# Side-chain changes in a minibinder against a nucleotidyltransferase domain protein

The target is a nucleotidyltransferase domain-containing protein from Bacteroidota.

Target sequence: MITPDLQNQITLAIKALEPEKIILFGSHAYGHTQQDSDIDLLVIKNIPPEKVKEYRLLVRKKLWEKFKGQGKGFDILVDSSDRIKERISLGDLFYDEIIKKGKVIYA

Starting binder sequence: SKLRLIYYLSLIFDGSNMTPEELKIAKKNLKFAKEEAENGESDKQFKKRLEALVKYIKSKKISKKMKKYIDKFFQ

All structures and outcomes here are computed predictions, and none is a laboratory measurement.

Design 1. The predicted binding call for Glu35Trp, Arg49Lys and Ala52Ile, made together in the starting binder, is a large loss. Originally, Glu35 in binder helix 2 forms a salt bridge with target Arg87. In helix 3, Arg49 pairs with target Asp92, and both Arg49 and Ala52 pack against target Phe94. Tryptophan removes a charge and isoleucine adds bulk, but the variant has no reliable placement on the target, so their effects cannot be traced. The starting binder remains the working design.

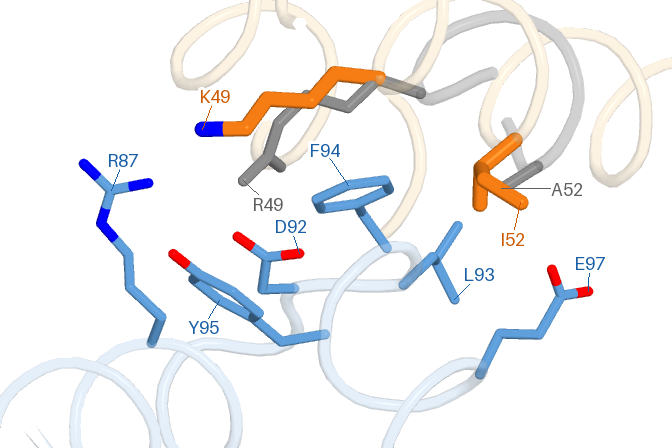
Arg49Lys and Ala52Ile near target Arg87, Asp92 and Phe94, with old side chains gray, new ones orange and target residues blue. Dashes in these pictures mark polar contacts in a single prediction; the discussion ignores those that don't recur across predictions.

Design 2. Predicted affinity following Thr19Ser, Lys44Ser and Lys68Glu turns out higher. Lys44, in binder helix 3, lies against target Asp38 and Asp75 and forms a salt bridge with Asp38. The shorter Ser44 instead hydrogen-bonds to Asp75, as does the binder's nearby Ser42. Positions 19 (a loop) and 68 (helix 4) make no lasting target contact before or after. Small hydroxyl groups may suit this acidic spot, although no change is tested alone. All three enter the working design.

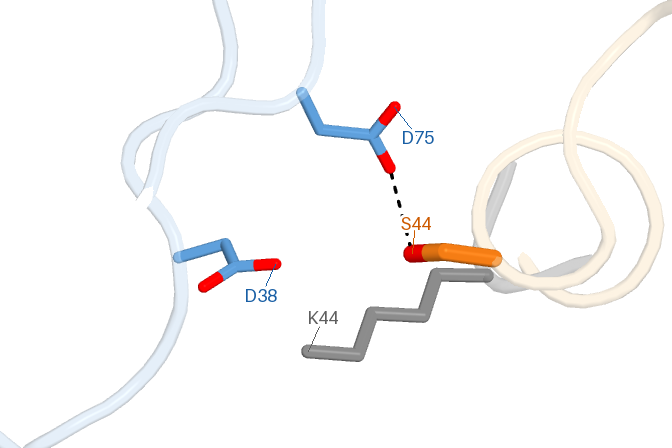
Lys44Ser beside target Asp38 and Asp75.

Design 3. Versus the working design, the Ile25Leu variant is predicted to be about as good a binder. This helix 2 side chain moves its packing from target Leu93 to Gly91. Binder Lys28 gains a hydrogen bond to the backbone of target Leu90, while binder Ser42 and Gln45 lose contacts with target Asp75. Either hydrophobic isomer appears acceptable here, and Ile25 stays.

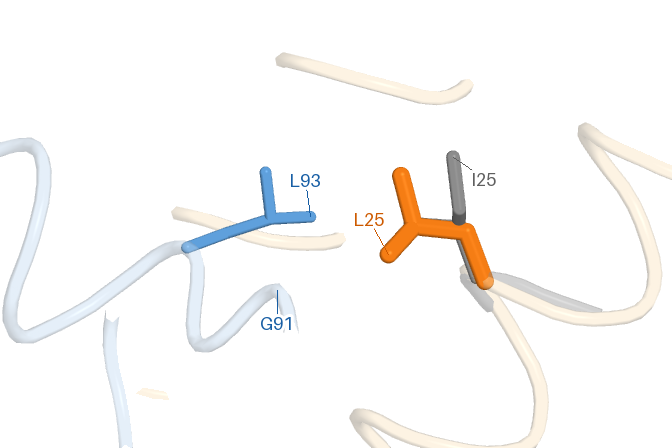
Ile25Leu beside target Gly91 and Leu93.

Design 4. The computed binding call for Lys28Leu, Asn29Lys and Arg49Lys is a large loss. In the working design, Lys28 only grazes target Leu90, whereas its helix 2 neighbor Asn29 hydrogen-bonds to the backbone of target Gly91 and Leu93 and packs against Leu93. Lysine lacks that short amide, and at position 49 it offers fewer hydrogen-bond donors than arginine. Either could matter, but the modelled complex is too uncertain to show new contacts. None of the changes is kept.

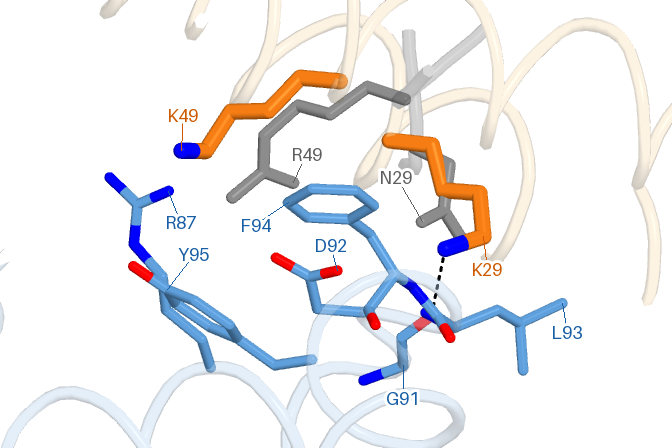
Asn29Lys and Arg49Lys near target Gly91, Asp92, Leu93 and Phe94.

Design 5. Modelled affinity following Glu36Lys, Lys55Arg and Tyr56Ile turns out much lower. In binder helix 2, Glu36 forms salt bridges with target Arg83 and Arg87; Lys36 instead puts a positive charge beside Arg87. The helix 3 changes preserve their contacts, with Arg55 still pairing with target Glu97 and Ile56 still packing against target Leu93. The binder's Ser42 also loses its hydrogen bond. Charge repulsion is a plausible cause, though it is not isolated, and the working design stands.

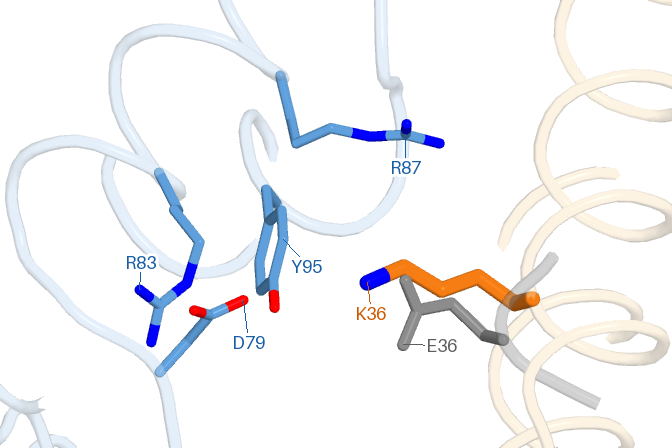
Glu36Lys near target Arg83 and Arg87.

Design 6. Versus the working design, the Asn29Arg variant is predicted to be a far weaker binder. This change alone leaves the binder without a dependable position on the target. Asparagine's compact amide bonds to the backbone of the target's Gly91–Leu93 stretch, and a long, charged side chain probably cannot reproduce that close fit. Asn29 is retained.

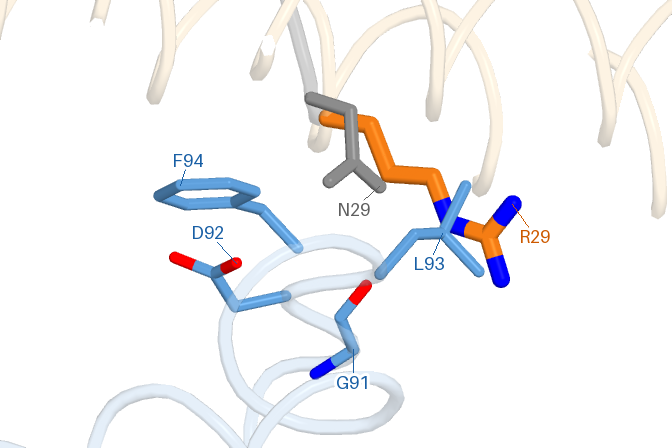
Asn29Arg, laid onto the earlier design's pose, beside target Gly91, Asp92 and Leu93.

Design 7. The predicted binding call for Phe32Ile, Glu36Asp and Glu41Asp is a loss. Phe32, in binder helix 2, covers target Arg87, Leu90 and Asp92, but Ile32 misses Leu90. Asp36 keeps the salt bridge to target Arg87 and drops the one to Arg83, while binder Glu35 loses its own to Arg87. In the binder loop, Asp41 gives up slight contacts with target Leu77 and Phe94. The smaller side chains seem to thin the interface collectively, and none is adopted.

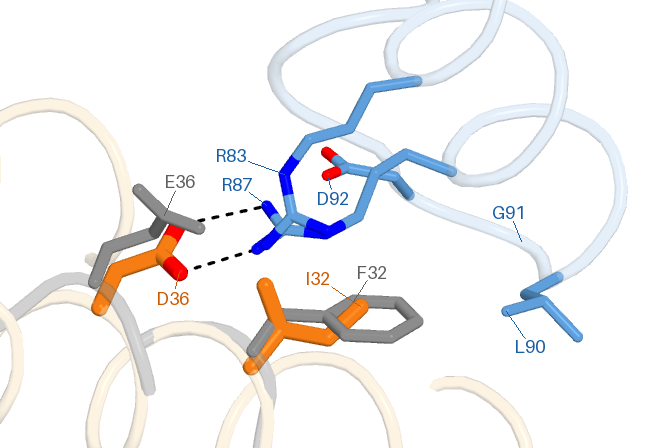
Phe32Ile and Glu36Asp near target Arg83, Arg87, Leu90 and Asp92.

Design 8. Computed affinity following Glu35Lys, Lys48Leu and Arg49Tyr turns out much lower. Each change removes one side of a salt bridge: binder Glu35 with target Arg87, binder Lys48 (helix 3) with target Asp40, and binder Arg49 with target Asp92. Losing all three may be too much, but no trustworthy complex emerges to confirm this. The working design is unchanged.

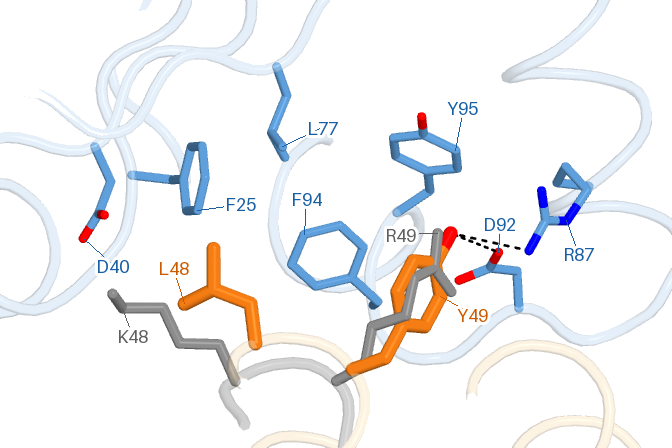
Lys48Leu and Arg49Tyr near target Asp40, Asp92 and Phe94.

Design 9. Versus the working design, the variant with Gln45His, Lys48Gln and Lys65Gln is predicted to be the stronger binder. Gln45, in binder helix 3, hydrogen-bonds to target Asp40 and packs against Asp75. His45 keeps both contacts and adds packing against target Phe25, Ile76, Leu77 and Phe94. Gln48 replaces the salt bridge to Asp40 with a hydrogen bond and stays against Phe94. Position 65, in helix 4, remains out of steady contact, and binder Ser42 and Ser44 lose their bonds to Asp75. A ring that can both pack and hydrogen-bond plausibly suits this mixed surface, but the gain belongs to the set, which is carried forward whole.

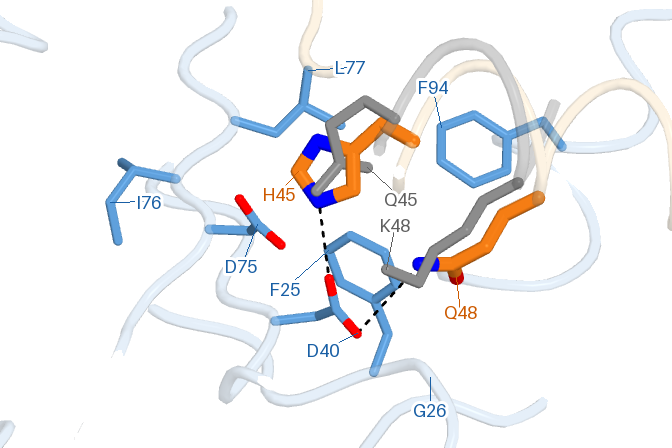
Gln45His and Lys48Gln among target Phe25, Asp40, Asp75, Ile76, Leu77 and Phe94.

Design 10. The modelled binding call for Glu36Trp, His45Met and Gln48Arg is a loss. Trp36 trades the salt bridges with target Arg83 and Arg87 for packing on target Leu77 and Phe94. Met45 keeps most of histidine's packing but loses target Phe94 and the hydrogen bond to target Asp40, which Arg48 now engages through a salt bridge. New contacts elsewhere, including binder Glu41 with target Arg56, do not compensate. The lost polar contacts may be responsible, and the changes are discarded.

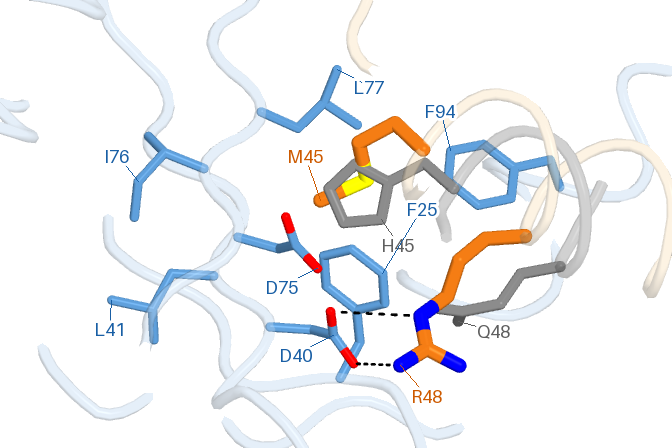
His45Met and Gln48Arg near target Phe25, Asp40, Leu77 and Phe94.

Design 11. Predicted affinity following Phe32Met turns out lower. Both side chains pack against target Arg87 and Asp92, so the contacts do not explain the difference. A flat, rigid ring may lie against this surface better than a flexible chain does. The working design keeps Phe32.

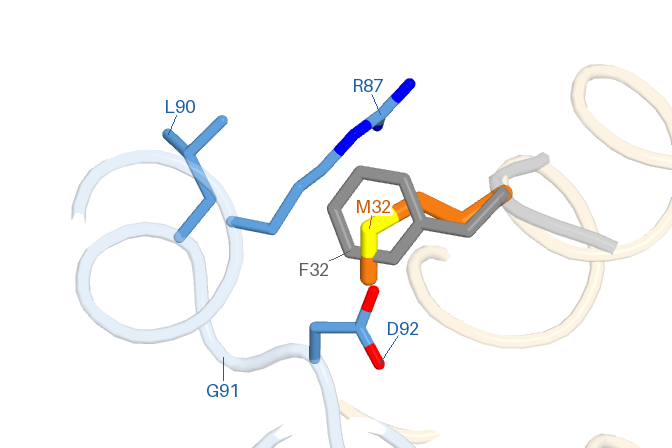
Phe32Met beside target Arg87, Leu90 and Asp92.

Design 12. Versus the working design, the Arg49Tyr variant is expected to be the weaker binder. Arg49 forms a salt bridge with target Asp92 despite lying close to the like-charged target Arg87. Tyr49 hydrogen-bonds to both and still packs against target Phe94, and binder Gln48 gains a bond to target Asp75. However, the Asp92 salt bridge is gone, along with those from binder Glu35 and Glu36 to the target arginines. Neutral hydrogen bonds apparently do not replace this charged network, so Arg49 stays.

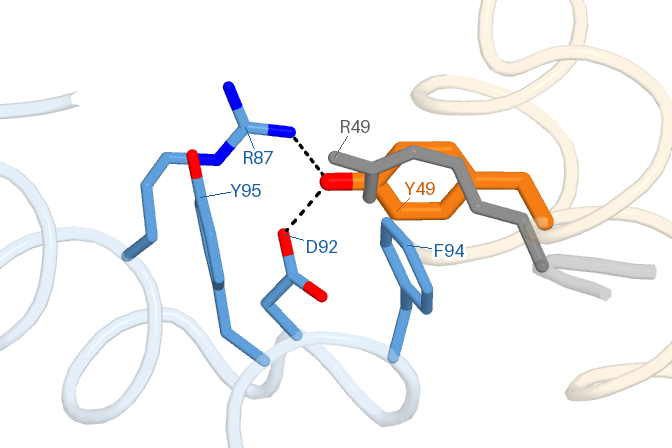
Arg49Tyr among target Arg87, Asp92 and Phe94.

Design 13. The computed binding call for Asn29Met, Gln48Asn and Leu53Phe is a large loss. Met29 makes none of asparagine's backbone hydrogen bonds and only brushes target Leu90, Gly91 and Asp92. The shorter Asn48 keeps target Phe94 but loses target Asp40, and Phe53 in helix 3 loses a faint contact with target Leu93. Binder Lys28 and Glu35 find new partners in target Glu86 and Arg83, while binder Lys55 leaves target Glu97. This suggests that the binder slips without its hydrogen bonds, and the variant is set aside.

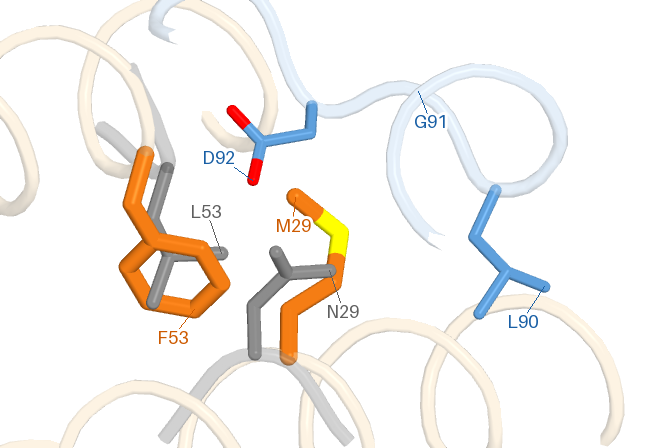
Asn29Met and Leu53Phe, with the old binder laid onto the new pose, shown with target Leu90, Gly91 and Asp92.

Design 14. Modelled affinity following Asn29His, Phe32Tyr and His45Asn turns out much lower. His29 bonds to the backbone of target Leu90 instead of Gly91 and Leu93. Tyr32 leaves target Asp92, packs against Arg83 and Arg87, and hydrogen-bonds to Glu86. Asn45 retains only target Leu77, and neither it nor binder Gln48 bonds to target Asp40. Helix 2 appears to shift while helix 3 loses much of its grip, so no single change can be blamed. None is kept.

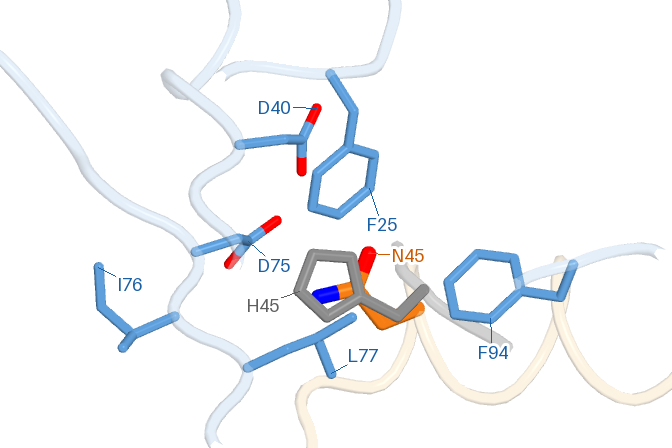
His45Asn near target Phe25, Asp40, Leu77 and Phe94.

Design 15. Versus the working design, the variant with Lys28Ile, Glu36Ala and Asn39Asp, all in helix 2, is predicted to bind about equally well. Ile28, like lysine, makes only glancing contact near target Leu90. Ala36 loses the salt bridges to target Arg83 and Arg87. Position 39 goes from brushing target Lys53 and Arg56 to a backbone hydrogen bond with Arg56, and binder Glu41 packs on target Leu77. The Glu36 salt bridges are thus either dispensable or offset by these gains. The working design stands.

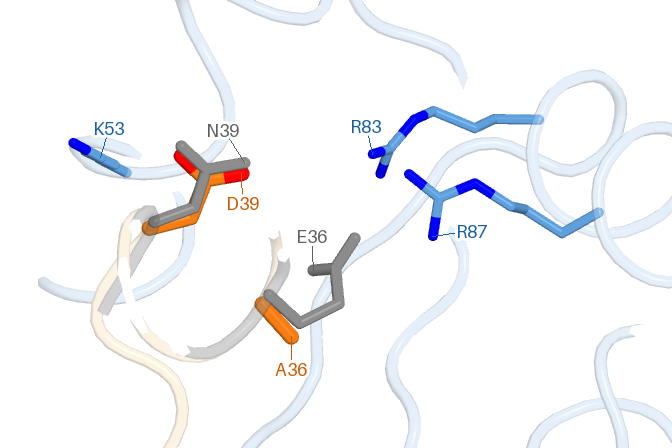
Glu36Ala and Asn39Asp near target Lys53, Arg83 and Arg87.

Design 16. The predicted binding call for Arg49His is a large loss. His49 still packs against target Phe94 but no longer pairs with target Asp92. Binder Glu36 loses both salt bridges and binder His45 loses target Phe25, despite a few new contacts elsewhere. Histidine is short and mostly neutral, so together with the tyrosine result this suggests that the site needs arginine's reach and charge. Arg49 is again retained.

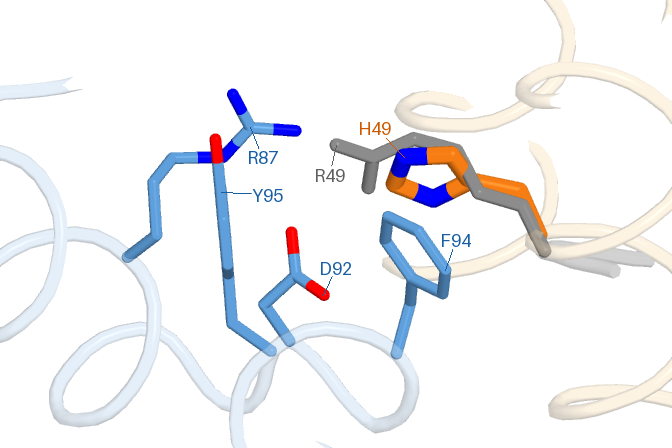
Arg49His among target Arg87, Asp92 and Phe94.

Design 17. Computed affinity following Lys28Leu, Phe32Tyr and Ala52Arg turns out about unchanged. Leu28 packs against target Leu90 and Gly91, where lysine made little contact, and Tyr32 keeps phenylalanine's contacts with target Arg87 and Asp92. Arg52 packs on target Leu93 as alanine does and adds a salt bridge to target Glu97, but binder Lys55 loses that same partner. Binder Glu35 also loses target Arg87, and binder His45 loses target Phe94. Gains and losses seem to cancel, and the changes are not adopted.

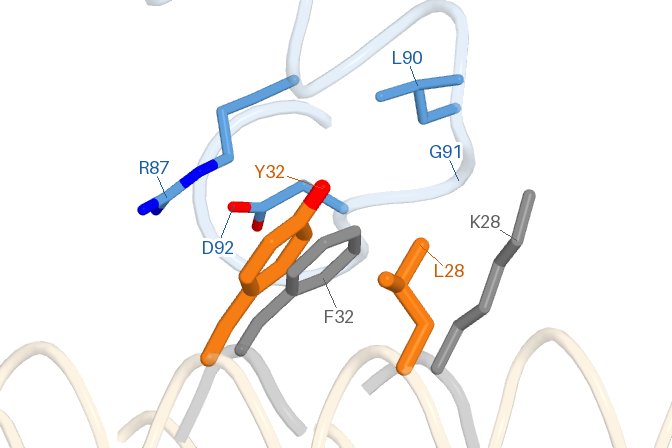
Lys28Leu and Phe32Tyr near target Arg87, Leu90, Gly91 and Asp92.

Design 18. Versus the working design, the Lys58Gly variant is predicted to be the stronger binder. Position 58 lies in the binder loop after helix 3, and neither residue makes steady contact with the target, so contacts do not account for the gain. Glycine may ease the backbone turn there. The change is carried forward.

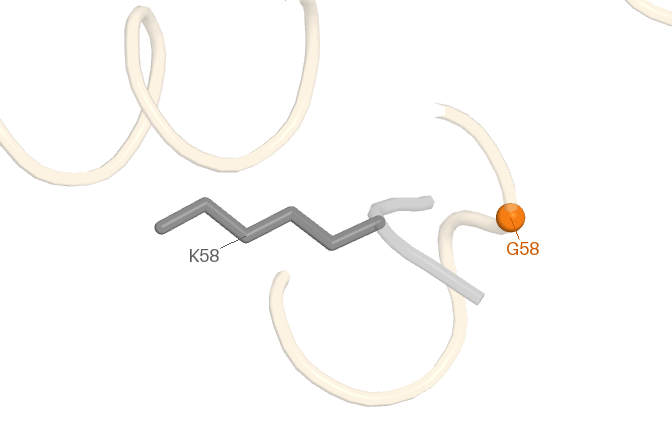
Lys58Gly, with no target residue close enough to be drawn.

Design 18 is the best overall, with a confidently modelled interface and much stronger predicted binding than the starting binder. It carries Thr19Ser, Lys44Ser, Gln45His, Lys48Gln, Lys58Gly, Lys65Gln and Lys68Glu.

Final binder sequence: SKLRLIYYLSLIFDGSNMSPEELKIAKKNLKFAKEEAENGESDSHFKQRLEALVKYIGSKKISKQMKEYIDKFFQ

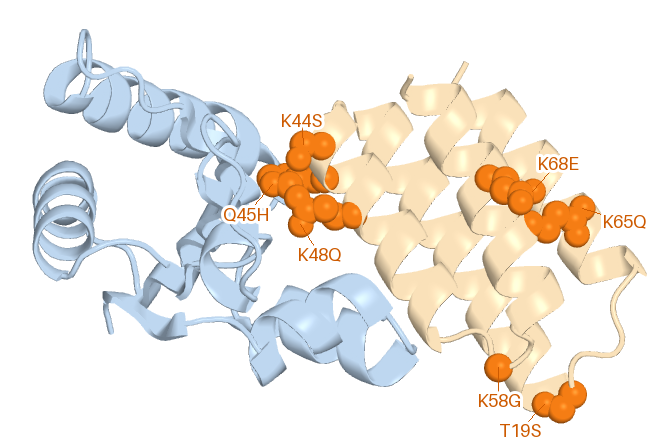
The final complex, with the target pale blue, the binder pale orange and side chains that differ from the start as orange spheres.

The predictions favor a binder whose helices 2 and 3 engage the target's Arg87–Phe94 segment and the patch around target Asp40. Three binder positions have support from single changes: asparagine at 29 for the Gly91 and Leu93 backbone, arginine at 49 for Asp92 and Phe94, and an aromatic ring at 32 against Arg87 and Asp92. Evidence from combined changes favors histidine at 45, which packs among target Phe25, Leu77 and Phe94, and glutamine at 48, with both hydrogen-bonding to target Asp40.

Around this core, binder Ile25, Ala52 and Tyr56 cover target Leu93, and binder Lys55 pairs with target Glu97. Binder Glu35 and Glu36 complement target Arg87, although variants lacking either salt bridge can hold their predicted affinity. Leucine at 25 is tolerated, and glycine is favored at 58, away from the interface. The predictions argue against larger side chains at 29, replacement of Arg49, methionine at 32 and, less certainly, positive charge at 35 or 36 or the loss of histidine at 45.